The target is the flagellar protein FlgN from Paenibacillus.

Target sequence: MAEVEEQLLDSCKRLVAIQQKQLQIAQLERYDTQIDDIYQLEAPKLEQQKNIDSIRVATADFTLLSSHAEAKLLNSIEELRSLNDQLQFIISQWYDENSRSMRQVSVQRKTLQSYGGMYSNDVISYYIDSKN

Starting binder sequence: MKKEKKEERKKIKFEYKELRLEFIDYLLYIFEILLEFFSGSGGSNYDYIEYALEVVKDILRKARIQDIIFEEEE

Modelled complex:
Amino acid sequence: MAEVEEQLLDSCKRLVAIQQKQLQIAQLERYDTQIDDIYQLEAPKLEQQKNIDSIRVATADFTLLSSHAEAKLLNSIEELRSLNDQLQFIISQWYDENSRSMRQVSVQRKTLQSYGGMYSNDVISYYIDSKN
Amino acid sequence: MKKEKKEERKKIKFEYKELRLEFIDYLLYIFEILLEFFSGSGGSNYDYIEYALEVVKDILRKARIQDIIFEEEE
């Protein structure tokens, strides 16, 4: 059980590290390769998800985390959420910038839009037709 | 050149949309898996993660509904 806890925590740390790398790539100003480089990191992320899911299935009926493992797992969960929020914010800025450029070039519609709310915590609230 | 640039921007916009949805979907999936490890202990940590998971589910549902509406308007 202690060895299983270490495997779980190690996989979660690796997920955090991979997502940190995706965020670092997203923060670069190299628009031509950023998306491809971020997508290349999805495969190793999926591997860690599969490892974690295998551990979950193997221990489903008798898992009780130690207090140490529980605290570390919760920290990893909070880090994954924070990294995801930051990635969502950056991707939403890319989306908004690209939509504005298309409006200036073409006379069409909009609704792709999208954006007064670039500082909303919720990347998705922009999607919900909160106004322009 | 102008036509090619417009087509490239449409492709980039589609890729940003797909990437954003994929990250939200990923967060939902991993939180559902991780919540199971707290089920034996119960208590405030389980409730906190379950609440966070509910928020992510709601965000994803709204994002998918909004994408459908936008595509129909195009």

All structures and effects on binding described here are computed predictions, not measurements.

The first mutant carries F31->L and is a better predicted binder than the starting design. F31 lies against target I77 and R81, whereas leucine keeps only I77. The binder settles differently, its Y48 hydrogen-bonding to R81 and its A52 touching the same arginine. The smaller side chain may leave room for the binder's second helix to approach. This mutant becomes the incumbent, the design that the next edit builds on and is compared with.

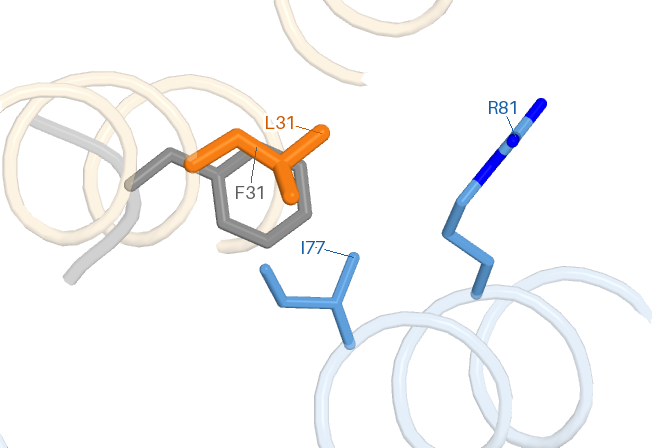
F31->L beside target I77 and R81, with the old side chain gray, the new one orange and target residues blue. Only one of the repeated predictions is pictured each time, with dashes for its possible hydrogen bonds; the discussion ignores those that don't recur across predictions.

F37->M is predicted to destabilize the complex severely. F37 sits among target L8, I55, R56 and L65, a largely hydrophobic pocket, and with methionine the binder has no reliable placement. A flexible chain probably cannot fill the space as a flat, rigid ring does.

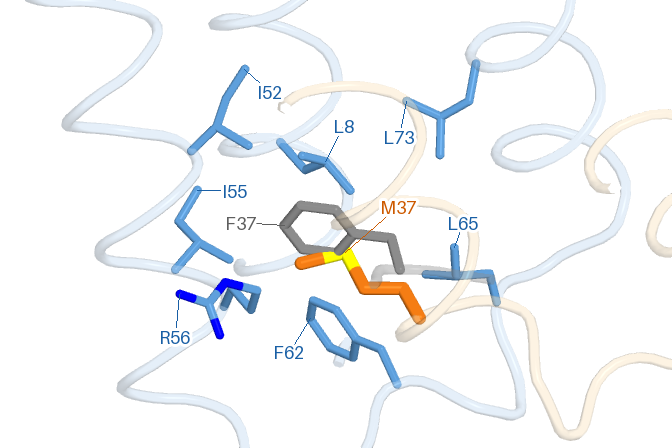
F37->M among target L8, I55, R56 and L65.

With R20->E, predicted binding is essentially unchanged. The arginine only grazes target Q88, I91 and S92, and glutamate still grazes the first two. Tolerance of a charge reversal suggests that little depends on this side chain. The incumbent keeps R20.

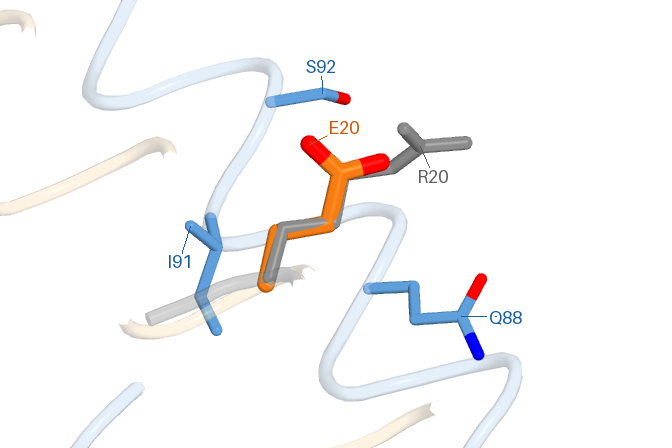
R20->E near target Q88, I91 and S92.

The next mutant combines R9->K, L27->N and Y29->W, and the predicted effect is strongly negative. No convincing complex emerges. In the incumbent, R9 brushes target N98, Y29 touches Q49, and L27 rests against L80, R81 and N84. Putting a polar amide in that leucine's place is a plausible cause, but this mutant cannot separate the edits.

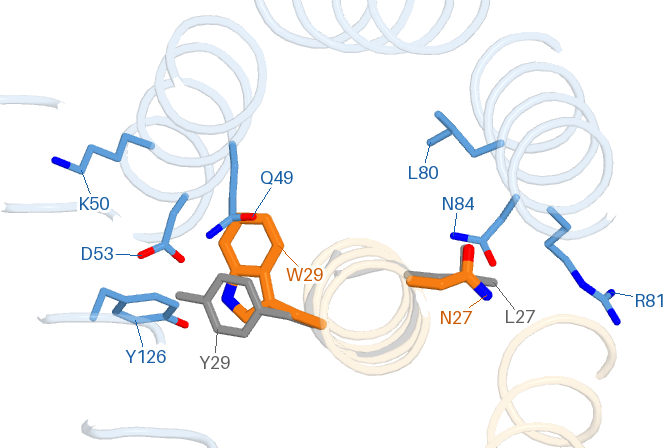
Y29->W and L27->N, laid onto the incumbent's pose, near target Q49, D53, L80, R81 and N84.

F37->Y gives a far poorer predicted binder. The ring that fits among target L8, I55, R56 and L65 gains only a hydroxyl, yet the model can no longer place the binder with confidence. Taken with the methionine result, this suggests a pocket that selects for both shape and nonpolar character.

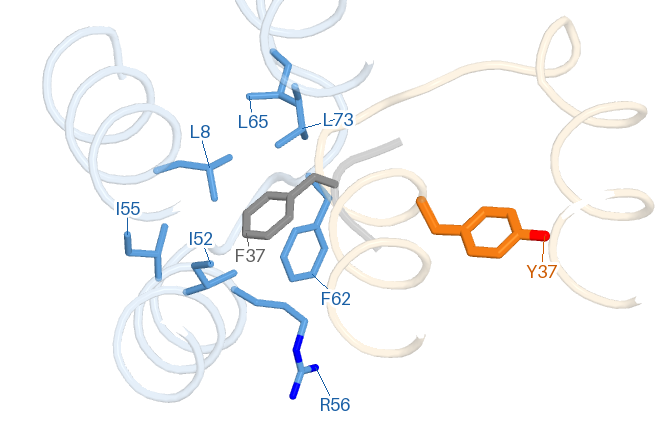
F37->Y, laid onto the incumbent's pose, among target L8, I55, R56 and L65.

I24->F makes no appreciable difference to predicted binding. Either side chain lies against target Q88. As the binder moves, its F37 reaches target F62, while F23 loses a backbone hydrogen bond to target N84 and L31 leaves target I77. A larger hydrophobic residue seems acceptable without adding anything, and I24 stays.

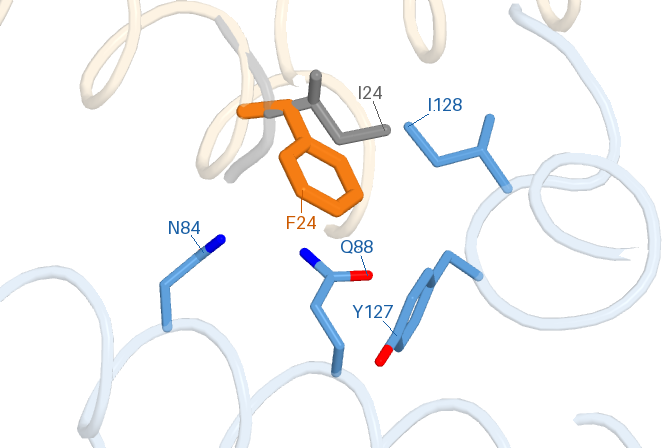
I24->F near target N84 and Q88, with the old binder laid onto the new pose.

Together, E18->H, I30->H and F37->V make predicted binding much weaker. The binder docks in a different way altogether. Position 30 leaves target L15, Q49 and I52 for Y39 and I91, position 37 abandons its pocket for target Y95, and position 18 trades a glancing contact with target Y39 for one with R81. H30 even hydrogen-bonds to Y39, but a new bond means little if the original interface is lost.

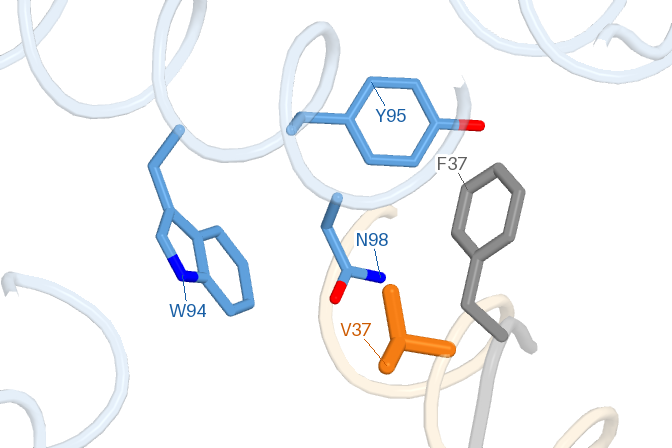
F37->V near target W94, Y95 and N98, with the old binder laid onto the new pose.

For F38->L, the predicted effect is negative. Phenylalanine spans target E70, L73, L74 and I77, and leucine no longer reaches I77. The binder readjusts, gaining some contacts but losing others, including that of its L27 with target R81. The substitution that helps at position 31 apparently leaves this hydrophobic patch underfilled.

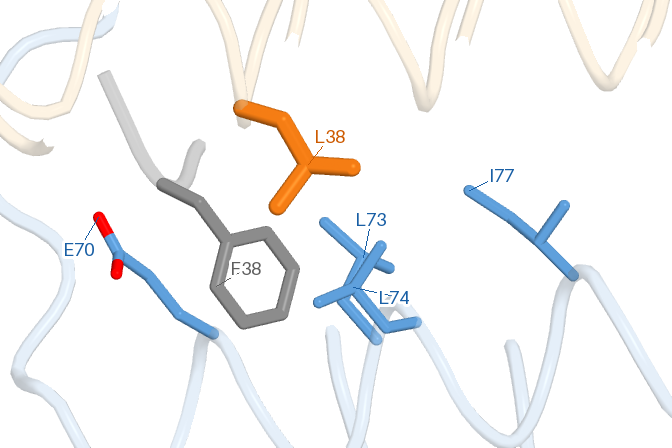
F38->L against target E70, L73, L74 and I77.

Y26->F is predicted to stabilize the complex. Tyrosine touches target L15, K45 and Q49, and phenylalanine keeps these while adding Q19 and L80. Binder L34 also reaches target C12, although L31 loses target I77. Without the hydroxyl, the ring may nestle more easily toward the target's leucines. The edit joins F31->L in the new incumbent.

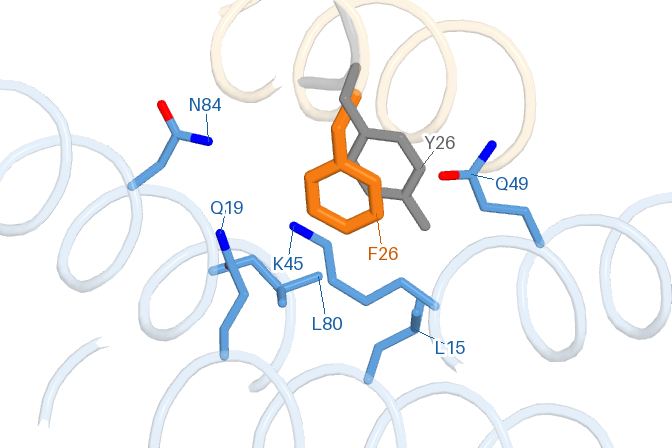
Y26->F among target L15, Q19, K45, Q49 and L80.

Predicted binding holds about level with F70->E, near the end of the binder's second helix. The ring's contact with target Y95 gives way to a hydrogen bond with the same tyrosine, and binder K13 loses touch with target N98. Either chemistry appears to serve here, and F70 is retained.

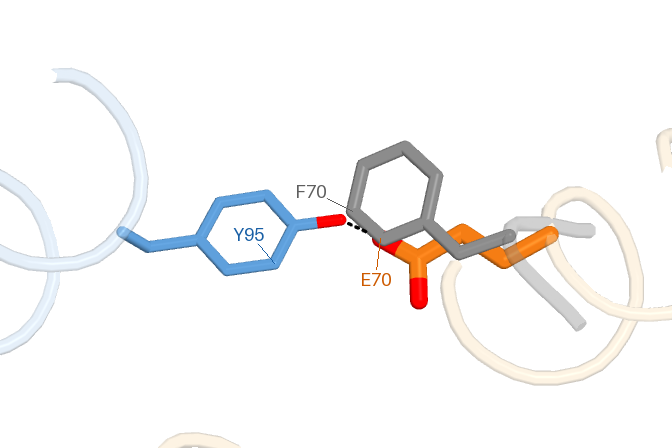
F70->E beside target Y95.

A mutant with K6->L, R9->K and L34->A is a poorer predicted binder. L6 finds target M102, where lysine had no steady partner, and K9 keeps M102 while hydrogen-bonding to target S101. However, L34 touches target C12, L73 and I77, and alanine retains only I77. Binder I30 and I33 lose contacts too. Thinning the hydrophobic core of the interface may outweigh gains at its end, though no edit is isolated.

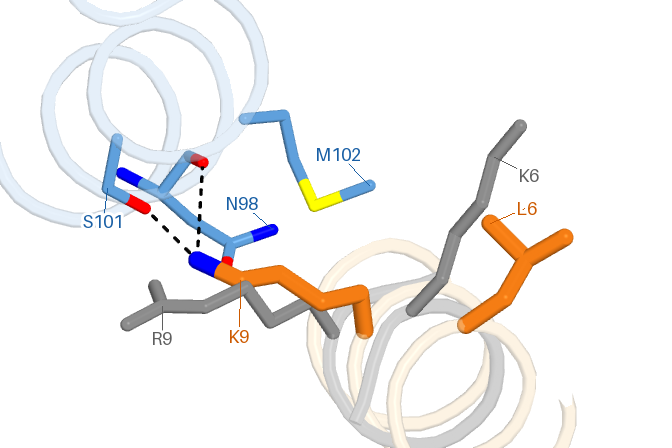
R9->K and K6->L near target N98, S101 and M102.

On its own, Y29->W has a roughly neutral predicted effect and is not kept. Tyrosine only skims target Q49, while tryptophan meets L15, Q49, I52 and D53 and hydrogen-bonds to D53. Yet the binder moves, and its Y16 comes away from target I35 and W94, so local gains may be paid for elsewhere. Since both this edit and R9->K can occur in a docked binder, suspicion for the earlier R9->K, L27->N, Y29->W result falls mainly on L27->N.

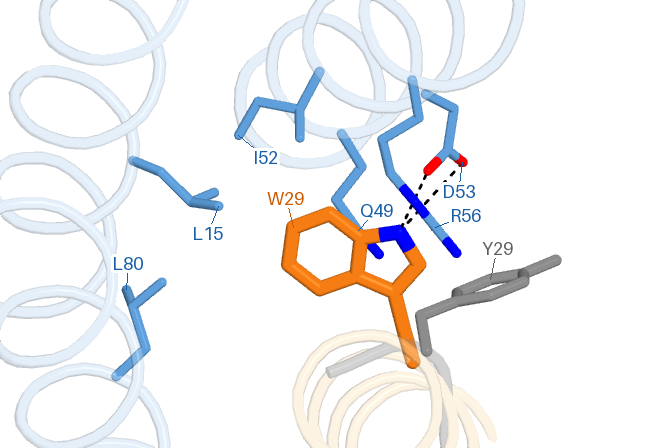
Y29->W near target L15, Q49, I52 and D53, with the old binder laid onto the new pose.

With K13->S, L19->M and F26->D together, predicted binding is stronger. Serine keeps lysine's contact with target Y95 and turns a simple touch with N98 into a hydrogen bond. Methionine retains target I38, Y39 and I91 and extends to I35 and W94, as suits a longer, flexible chain in an irregular hydrophobic patch. Aspartate gives up most of the ring's contacts but forms a salt bridge with target K45, despite the like charge of E42 nearby. This mutant cannot apportion the credit, and all three edits pass into the incumbent.

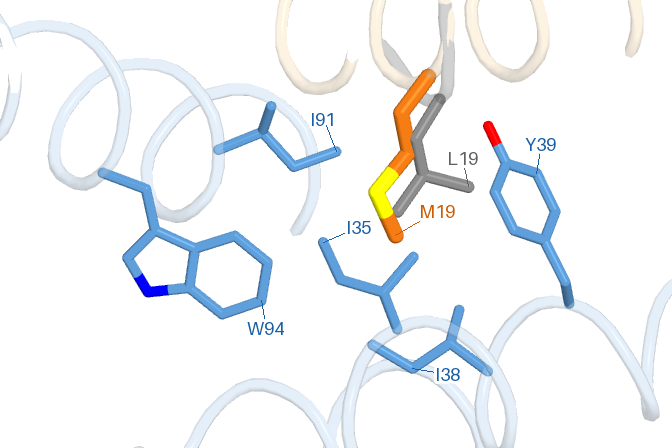
L19->M among target I35, I38, Y39, I91 and W94.

F23->D has a strongly negative predicted effect. F23 is enclosed by target Q22, I38, L87 and I91, with a backbone hydrogen bond to N84, and the mutant finds no dependable binding mode. The carboxylate would face mostly nonpolar neighbors, which probably makes it far more costly here than at position 26.

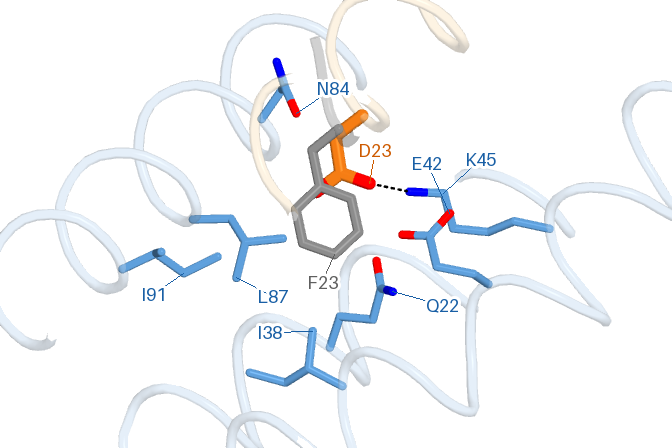
F23->D among target Q22, I38, L87 and I91.

Predicted binding is also far weaker with I24->D. Isoleucine contacts only target Q88, yet aspartate leaves the binder's placement uncertain. That contact alone does not explain so large a loss. Because phenylalanine is tolerated, the position may need a nonpolar residue, or aspartate may unsettle the binder's helix.

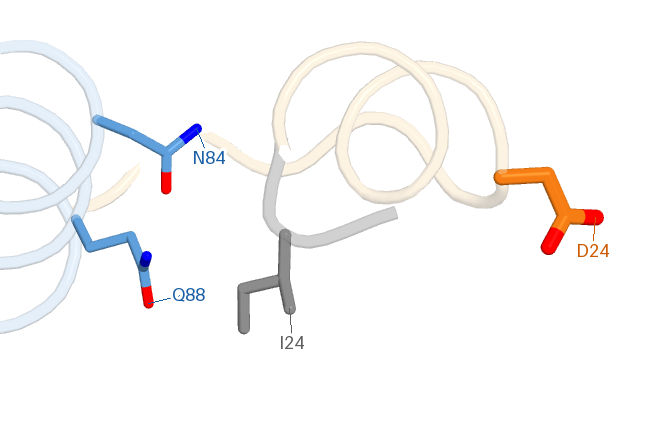
I24->D, laid onto the incumbent's pose, near target N84 and Q88.

The combination of F23->M, I33->L and F37->M is predicted to destabilize the complex greatly. L33 keeps the same target neighbors, I52, D53 and R56. M23 loses target Q22, I91 and the bond to N84, while M37 stays in the pocket but trades target L65 and L73 for I52 and F62. Binder S13 and Y16 lose hydrogen bonds as well. F37->M is very damaging alone in an earlier incumbent, so it may suffice to explain this result.

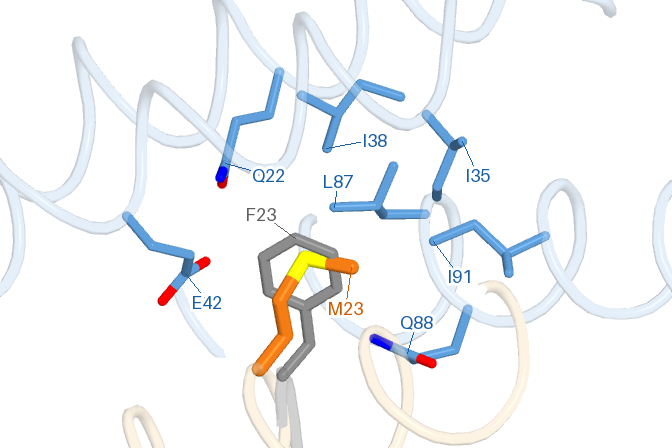
F23->M near target Q22, I38, E42, L87 and I91.

Reverting one position with S13->K yields a poorer predicted binder. Lysine still touches target Y95 but lacks the hydrogen bond to N98, and new backbone hydrogen bonds from binder M19 and R20 do not make up the difference. This isolates serine as a useful part of the incumbent, probably because its short side chain places a hydroxyl beside N98.

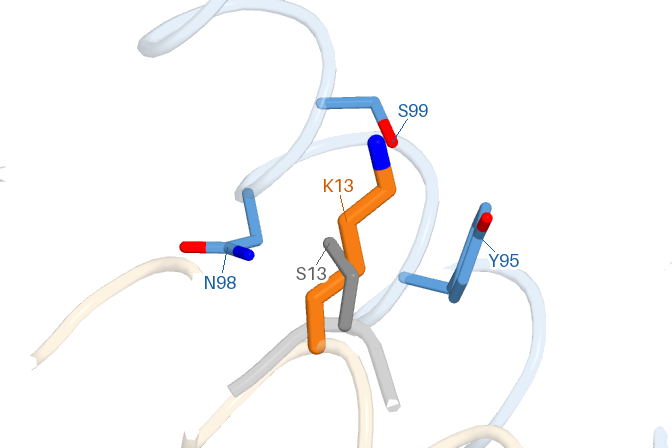
S13->K near target Y95, N98 and S99.

The best design overall carries K13->S, L19->M, Y26->D and F31->L. It is a far better predicted binder than the starting design, and its interface is modelled with confidence.

Final binder sequence: MKKEKKEERKKISFEYKEMRLEFIDDLLYILEILLEFFSGSGGSNYDYIEYALEVVKDILRKARIQDIIFEEEE

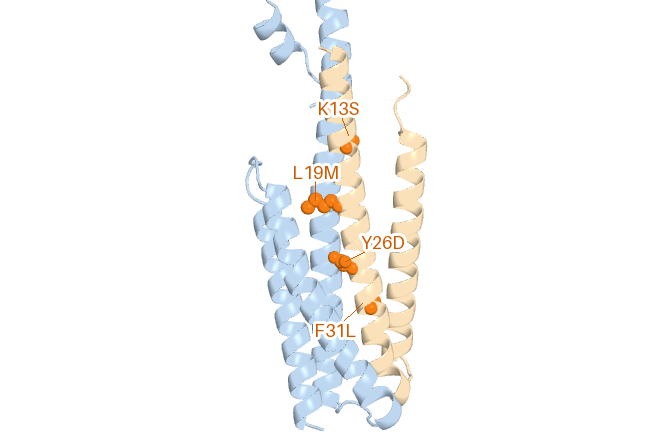
The final complex, with the target pale blue, the binder pale orange and side chains that differ from the start as orange spheres.

The predictions favor a binder that lays a long hydrophobic helix face along FlgN's helices. Phenylalanine is preferred at position 37, in the pocket of target L8, I55 and L65, at 38, over target L73, L74 and I77, and at 23, among target I38, L87 and I91. Binder M19, L27, I30 and L34 complete this face and are best kept hydrophobic, though the evidence for them comes from combined edits. At 31, leucine is favored over phenylalanine, with the binder's second helix reaching target R81.

Polar residues suit places with a specific partner, such as serine at 13 beside target N98. At 26, phenylalanine improves on tyrosine, and aspartate paired with target K45 works as part of the best combination. Positions 20, 29 and 70 tolerate the substitutions tried without predicted gain. The predictions argue against aspartate at 23 or 24, methionine or tyrosine at 37, a smaller side chain at 38, and lysine at 13.